# Side-chain preferences of a minibinder for a Janthinobacterium HPt domain

The binder covers a mostly helical surface on an HPt domain-containing protein from Janthinobacterium. Leucines and threonines form its center, with acidic residues along one edge and histidines and arginines toward the other.

Target sequence: MTQSYLMIAPPVLLAATGDDRELFCSLSQTFLDTAPALLARLEQAAGAGALTAFVHACHTLRGTTMLLGGHELSALLAELERQARRGEPPGAAPLQQVARLFALTCEEVRLSIANFQDIQ

Starting minibinder, 91 residues: MSEEEIEFLILKKAIEKMIDFFLEQIEFDDEPDEYSKDQIKVAAKFLMEIIKKHPKYKEKILDMMEDYAREKGYPYLAKKLRKELEKELKK

The predicted pose of the binder on its target:
């Protein structure tokens, strides 16, 4: 019965909905539907050396990640954004870490949807 | 106060909190550039879920969202957000 989330904090999003479980699930699914395209844009900008586009992609993905209470992924995105604003392109290892944390975040979001649906 | 008025007031507070959350992520002036378009589209997708759950309040929600963002100092973003929400609702 104990549910542990390492990548997200569901109470953050639930509070934003006014404790509406159906809306929580809908917004969580909206993240799953929209965020992969944001990650793809981030990766494309990095590969193209397009630092301005990379900054914006980091910022946009970070915003949606923070809504989930995703502190670790948000912090990594913020650091890469800061470096890119200074003209420093992201390295391959940090980009792979973004992809890894993103995948873990999505798995936990899917788990949170399943858990909230079972209570209804 | 009627049950509908109470229901909308609760909904309004949730919407304002969501808008505040997205506006806190804005690092540029209200004059959007090509990159702010993605932020507006993402915000619209999240806010659209609220409208879809409460379709009888659709027009009131759209008016309130635009007015709220304008009052917070983002008149151009408010207009773009409403346009994007209306676009998403026709899909």
């Amino acid at each position: 019965m104990t549910q542990s989330y390492l990548m997200i904090a569901p109470p953050v999003l639930l509070a934003a909905t006014g404790d509406d479980r159906e809306l929580f699930c809908s917004l969580s699914q909206t993240f799953l539907d929209t965020a992969p395209a944001l990650l793809a844009r981030l990766e494309q900008a990095a590969g193209a050396g397009a630092l301005t586009a990379f900054v914006h992609a980091c910022h946009t993905l970070r915003g949606t990640t923070m809504l989930l209470g995703g502190h670790e992924l948000s912090a990594l995105l913020a650091e890469l954004e800061r470096q890119a604003r200074r003209g420093e392109p992201p390295g391959a290892a940090p980009l792979q870490q973004v992809a890894r944390l993103f995948a873990l975040t999505c798995e936990e979001v899917r788990l949170s949807i399943a858990n909230f649906q079972d209570i209804q | 106060m009627s049950e509908e008025e109470i229901e909308f007031l609760i909904l309004k507070k949730a919407i304002e909190k969501m808008i505040d959350f997205f506006l806190e992520q804005i690092e540029f002036d209200d004059e959007p550039d090509e990159y702010s378009k993605d932020q507006i589209k993402v915000a619209a997708k999240f806010l659209m879920e609220i409208i879809k759950k409460h379709p009888k309040y659709k027009e009131k929600i759209l008016d309130m969202m635009e007015d709220y963002a304008r009052e917070k100092g983002y008149p151009y973003l408010a207009k773009k957000l409403r346009k994007e929400l209306e676009k998403e609702l026709k899909k």

All structures and outcomes are computed rather than measured, with each mutation's effect inferred from how a prediction model rates the interface. Each round mutates the template, meaning the best design so far. Mutations are always in the binder, which meets the target mainly through its first two helices.

## The central patch and its flanks

Round 1 combines D38E and F46Y in helix 2. D38 forms a salt bridge with target R41, while F46 sits among target L27, T30, F31, T64 and L67. The pair is predicted to be neutral, and the template stands. E38 keeps the bridge and Y46 keeps every partner except F31, consistent with conservative chemistry.

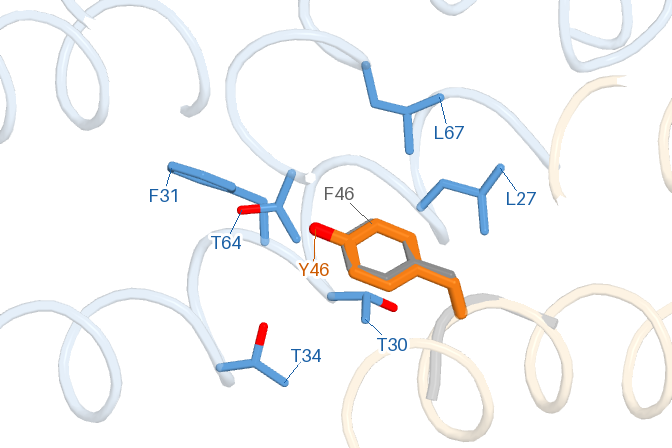
F46Y near target L27, T30, F31 and L67, with the old side chain gray, the new one orange and target residues blue. Here and below, any dashes link polar atoms that lie close in one sampled model; only those that persist from model to model count as bonds in the text.

Round 2 pairs F46W, at that central site, with E49L, where glutamate lies against target S26 and L27. The variant underperforms severely in silico and cannot be placed reliably. A bulkier ring or the loss of a polar side chain could be responsible.

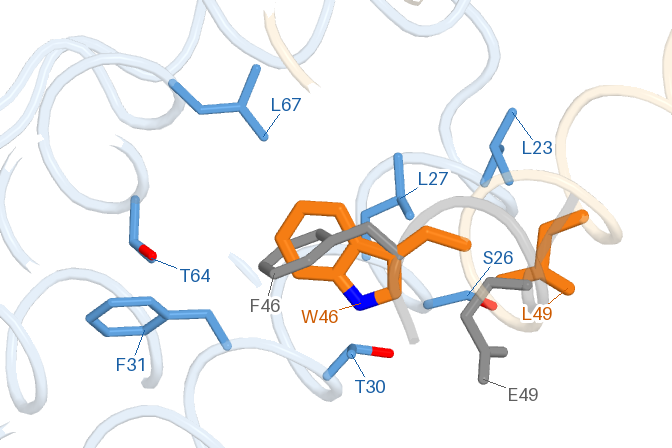
F46W and E49L with target S26, L27, T30 and L67.

Round 3 introduces F21W in helix 1 and I50D in helix 2. F21 touches target M66 and L67, and I50 touches target L23. The mutations are predicted to impair binding greatly, leaving no dependable pose. Burying aspartate beside leucine is plausibly costly, although tryptophan may also crowd its site.

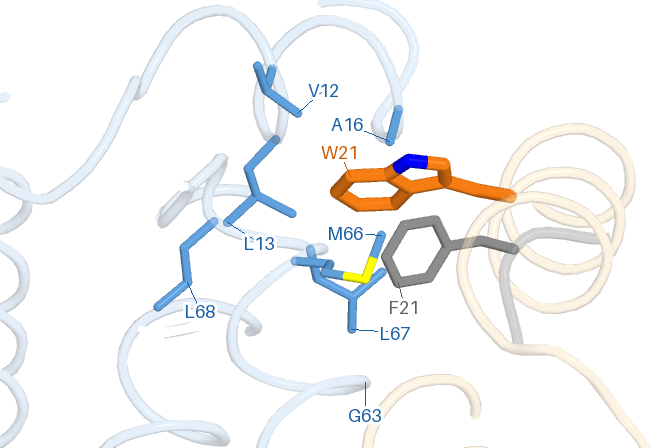
F21W near target A16, M66 and L67.

Round 4 revisits F46Y on the central patch and adds K53R, whose lysine forms salt bridges from helix 2 to target D20 and E22. This combination is predicted to be beneficial and becomes the template. R53 retains both bridges and lies against D20, E22 and target L23; Y46 sits as in round 1, and binder V42 loosens from target L38. Arginine's broader contact may explain the gain, but K53R is never tested alone.

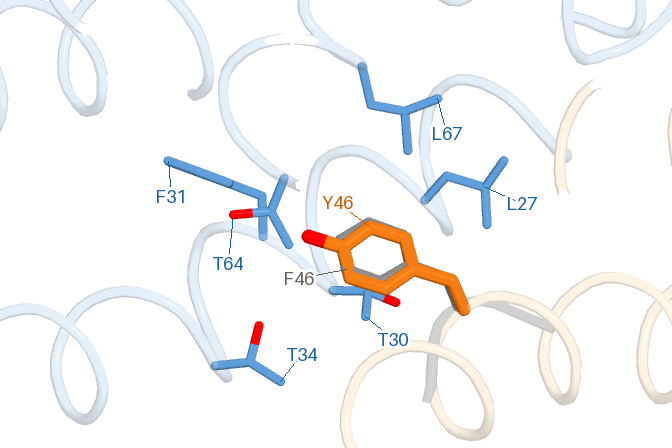
F46Y among target L27, T30, T64 and L67.

Round 5 changes the same positions with Y46N and R53E, replacing the central ring and the partner of target D20 and E22. Both are discarded, as together they are predicted to destabilize the complex severely. No reliable pose emerges; charge repulsion and lost hydrophobic contact are likely causes.

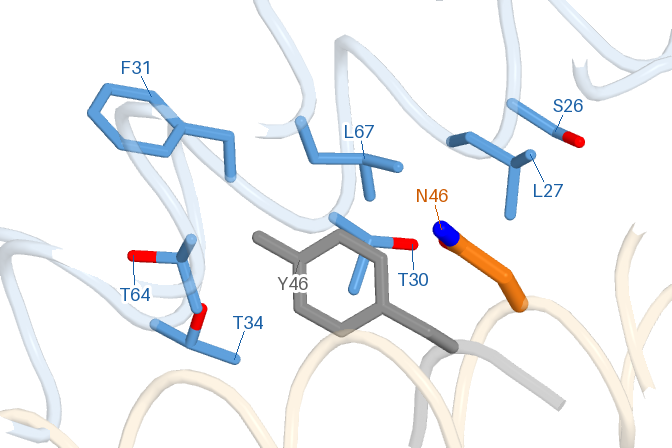
Y46N overlaid on the template's pose, near target L27, T30 and L67.

Round 6 applies Q25E, Y46T and I50W. Q25, in helix 1, has a backbone hydrogen bond with target H59 and touches target G63, while Y46 covers the central patch and I50 meets target L23. The design underperforms by a wide margin in silico, and its placement is uncertain. Threonine may be too small to replace the ring, though either other mutation could contribute.

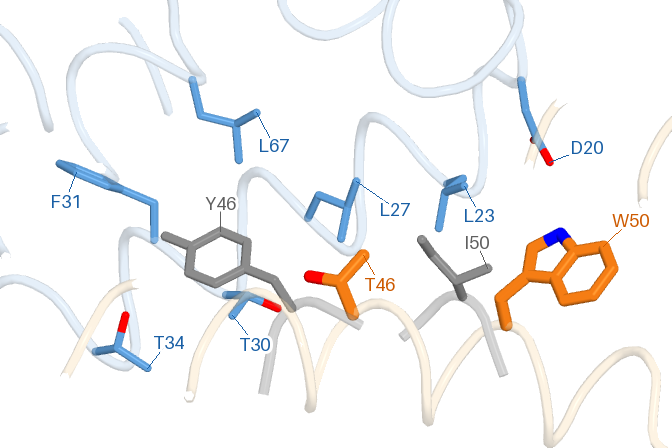
Y46T and I50W overlaid on the template's pose, beside target L23, L27 and L67.

Round 7 tests V42M and Y46Q. V42 only grazes target L38, T60 and T64, next to the patch under Y46. The predicted effect is strongly deleterious, with no trustworthy geometry. Flexible, polar glutamine probably substitutes poorly for an aromatic face.

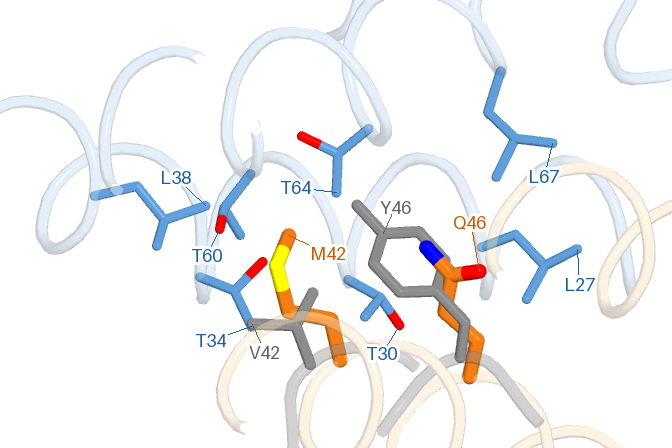
Y46Q and V42M overlaid on the template's pose, with target L27, L38 and T64.

Round 8 combines D38Y, Y46M and R53Y, altering the central ring and the residues that pair with target R41, D20 and E22. Predicted binding is greatly impaired, and the binder finds no convincing position. Losing salt bridges on both flanks may compound the loss of the ring.

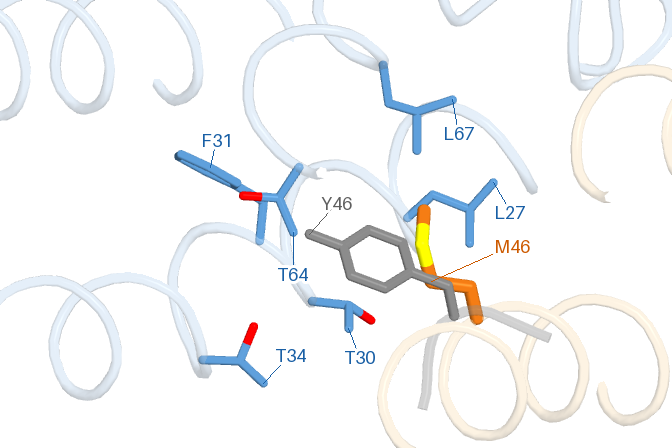
Y46M amid target L27, T30, T64 and L67.

## Helix 1 and the histidine edge

Round 9 brings K17I and F21H to helix 1. In the round 4 template, K17 has no steady partner and F21 touches target L67. The variant outperforms that template in silico and replaces it. I17 now rests on target A16, while H21 maintains the L67 contact. The added nonpolar contact is a plausible reason, although the two effects are not separated.

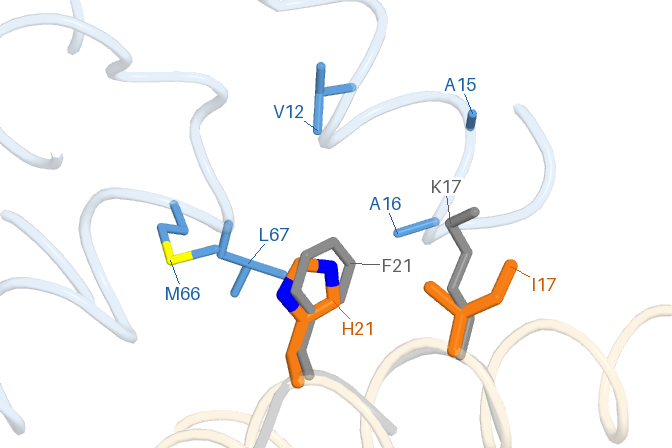
F21H and K17I near target A15, A16, M66 and L67.

Round 10 makes Y35A and Q39K in helix 2. Y35 covers target T52, A53 and H56 and has a backbone hydrogen bond with H56, which Q39 also touches. The pair is predicted to be strongly deleterious. A35 scarcely reaches H56 and K39 meets target T60, while binder Q25, D38 and V42 gain contacts. Reduced coverage of H56, or a positive charge near target R41, may outweigh those gains.

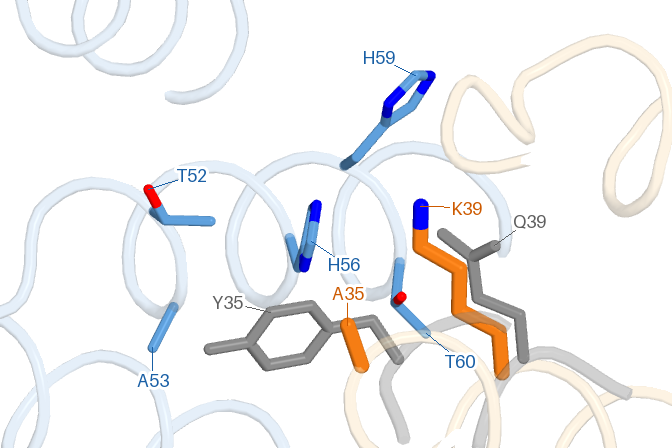
Y35A and Q39K with target T52, A53, H56 and T60.

In round 11, H21A removes the ring touching target L67, and H54K replaces a loop histidine that brushes target D20. A large predicted destabilization follows. The binder shifts: A21 only skims target G63, K54 forms a salt bridge with D20, and binder E27 loses its bridge to target R85. A ring at position 21 may help seat helix 1.

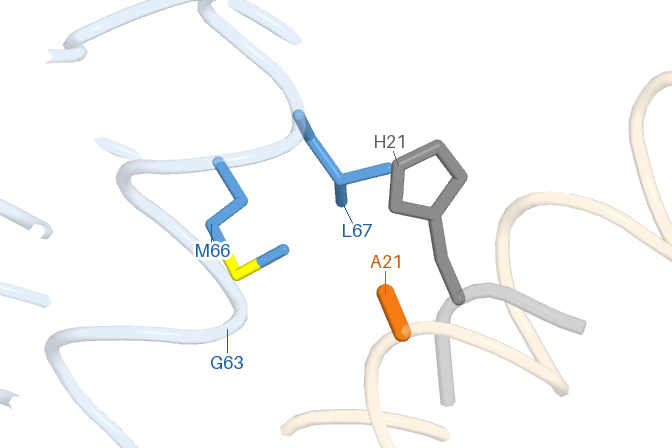
H21A beside target G63, M66 and L67.

## The rims of the interface

Round 12 joins E27W to I50W. E27, in a loop, pairs with target R85 but also lies near the like-charged target E81; I50 contacts target L23. The mutations are predicted to impair binding severely. Without a credible pose, crowding by the tryptophans is only a guess.

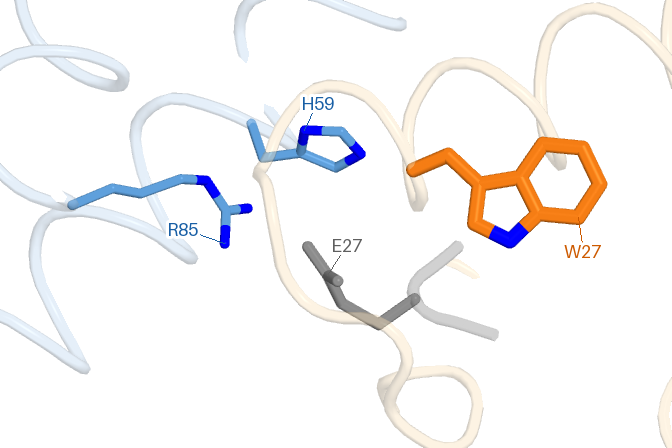
E27W overlaid on the template's pose, near target H59 and R85.

Round 13 tests E49A and I50E, at neighbors that together contact target S26, L27 and L23. This variant also falls far short in silico and has no settled placement. As in round 3, a carboxylate at position 50 probably suits neither the leucine nor the nearby acidic edge.

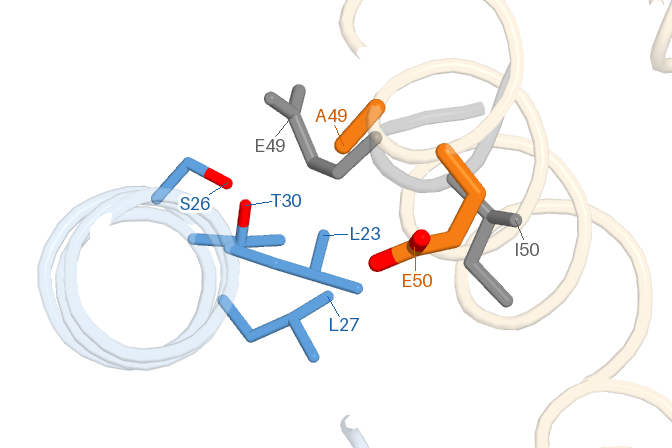
E49A and I50E overlaid on the template's pose, with target L23, S26 and L27.

Round 14 introduces I10K and I26F at two helix 1 positions lacking steady target contacts. The pair is predicted to stabilize the complex and is carried forward. F26 lies over target T60 and G63, whereas K10 just grazes target G18. Binder Q25 and Q39 gain contacts with target M66 and T60, respectively, and E27 leaves both its charged neighbors. Glycine's lack of a side chain plausibly makes room for the phenyl ring.

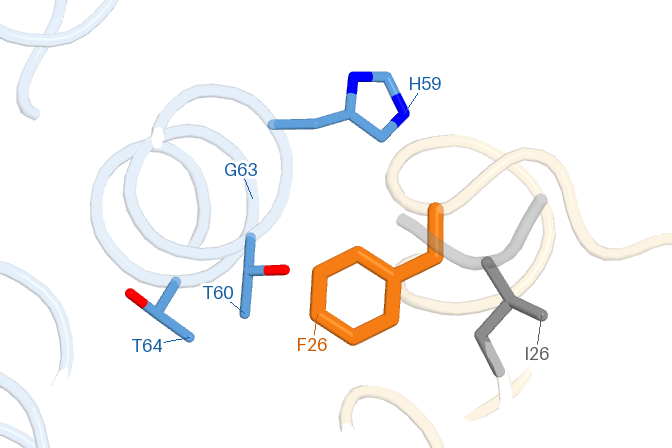
I26F beside target H59, T60, G63 and T64.

Round 15 combines Y35D, I50Y and H54Y. Y35 spans target T52, A53 and H56, I50 meets target L23, and H54 lightly touches target D20. Together they are predicted to improve binding, and all enter the template. D35 retains only H56. Y50 lies against target L23 and L27 and hydrogen-bonds to the backbone of target A16. Y54 hydrogen-bonds to D20, as binder E49 now does to target S26. These polar links may more than repay the smaller footprint at position 35.

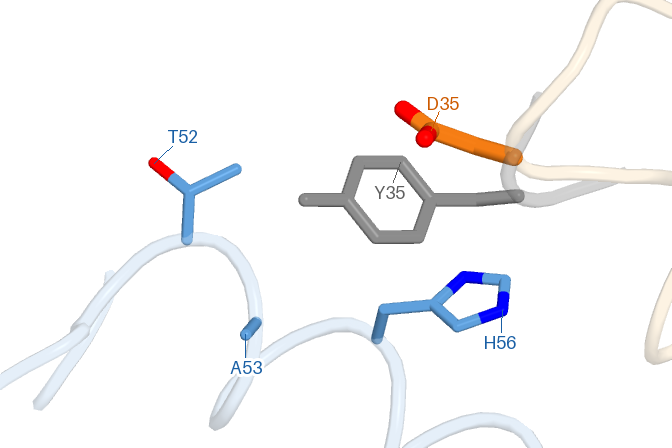
Y35D near target T52, A53 and H56.

## The leucine patch and its polar border

Round 16 applies A14M, D38Q and R53N. A14, in helix 1, touches target T17, while D38 and R53 supply the flanking salt bridges. The predicted effect is neutral, so the template is unchanged. M14 adds target A16 and L23, Q38 touches target R41 and H56, and N53 hydrogen-bonds to target S26 in place of binder E49. The new contacts may offset the lost bridges.

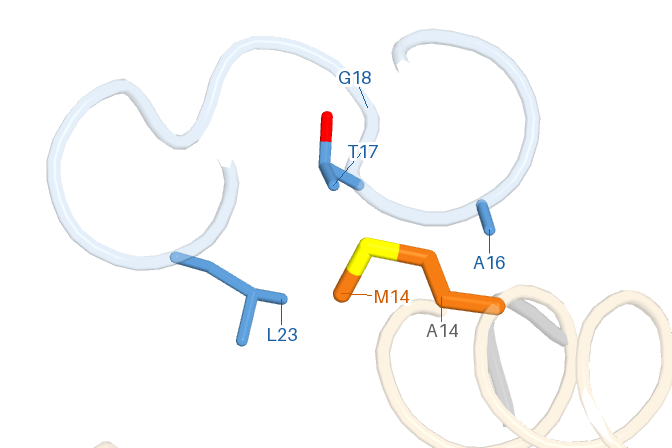
A14M with target A16, T17, G18 and L23.

Round 17 tests F26H, V42Y and Y46W. F26 covers target T60 and G63, V42 skims target L38, T60 and T64, and Y46 occupies the central patch. The variant underperforms in silico. H26 keeps G63 and makes a backbone hydrogen bond with target H59, Y42 hydrogen-bonds to target T34, and W46 adds target F31. However, binder M18 loses target L27 and binder Q39 loses T60, suggesting that the larger rings displace useful neighbors.

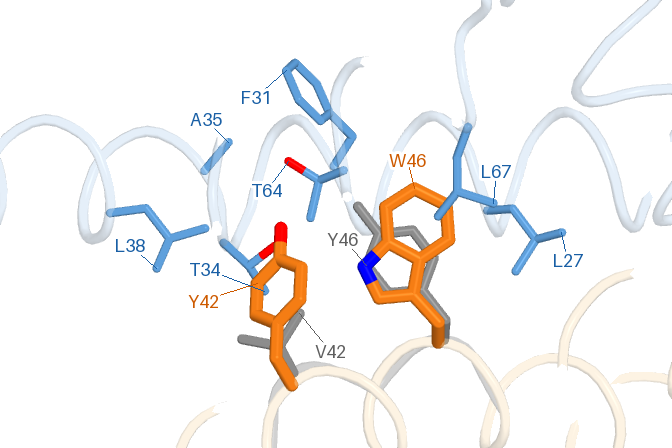
Y46W and V42Y among target L27, F31, T34, L38 and T64.

Round 18 makes M18I and E49K. M18 reaches from helix 1 to target L27 and L67, while E49 touches L27 and hydrogen-bonds to target S26. The pair is predicted to be deleterious and is dropped. I18 keeps only L67, K49 keeps only L27, and binder F26 loses its contacts, although Y46 gains a hydrogen bond to the backbone of target F31. Isoleucine's shorter reach and the missing S26 bond may both matter.

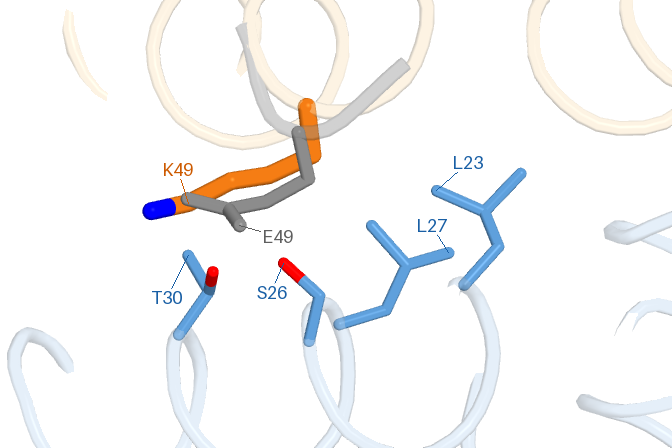
E49K near target L23, S26, L27 and T30.

## What the target favors

The best design comes from round 15 and far outperforms the start in silico, with a confidently modelled interface. It carries I10K, K17I, F21H, I26F, Y35D, F46Y, I50Y, K53R and H54Y.

Final sequence: MSEEEIEFLKLKKAIEIMIDHFLEQFEFDDEPDEDSKDQIKVAAKYLMEYIKRYPKYKEKILDMMEDYAREKGYPYLAKKLRKELEKELKK

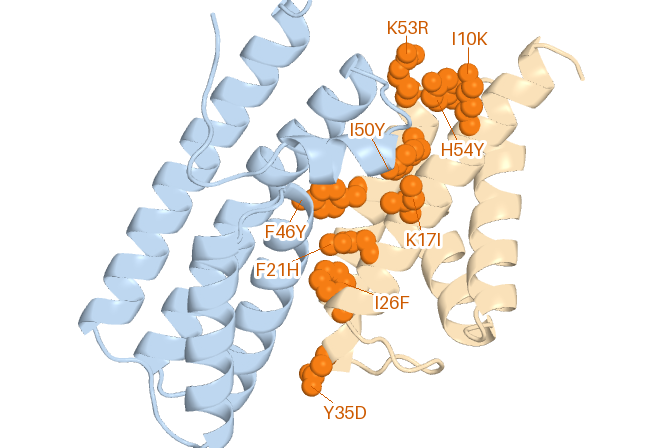
The final complex, with the target pale blue, the binder pale orange and side chains that differ from the start as orange spheres.

The predictions favor an aromatic and hydrophobic center, with binder Y46, Y50 and M18 covering target L23, L27 and L67. Along helix 1, they favor a nonpolar residue at 17 against target A16, a modest ring at 21 against target M66 and L67, and phenylalanine at 26 over target T60 and G63. The preferred border is polar: binder R53 and Y54 face the acidic edge, while binder E49, Q39 and D38 pair with target S26, T60 and R41, respectively.

The predictions disfavor nonaromatic residues at binder position 46, acids at 50 or 53, alanine at 21, lysine at 39 and replacement of E49. Every variant that adds tryptophan also underperforms in silico. The salt bridges appear replaceable when other contacts compensate. Because mutations are always tested in groups, each of these single-position preferences remains an inference.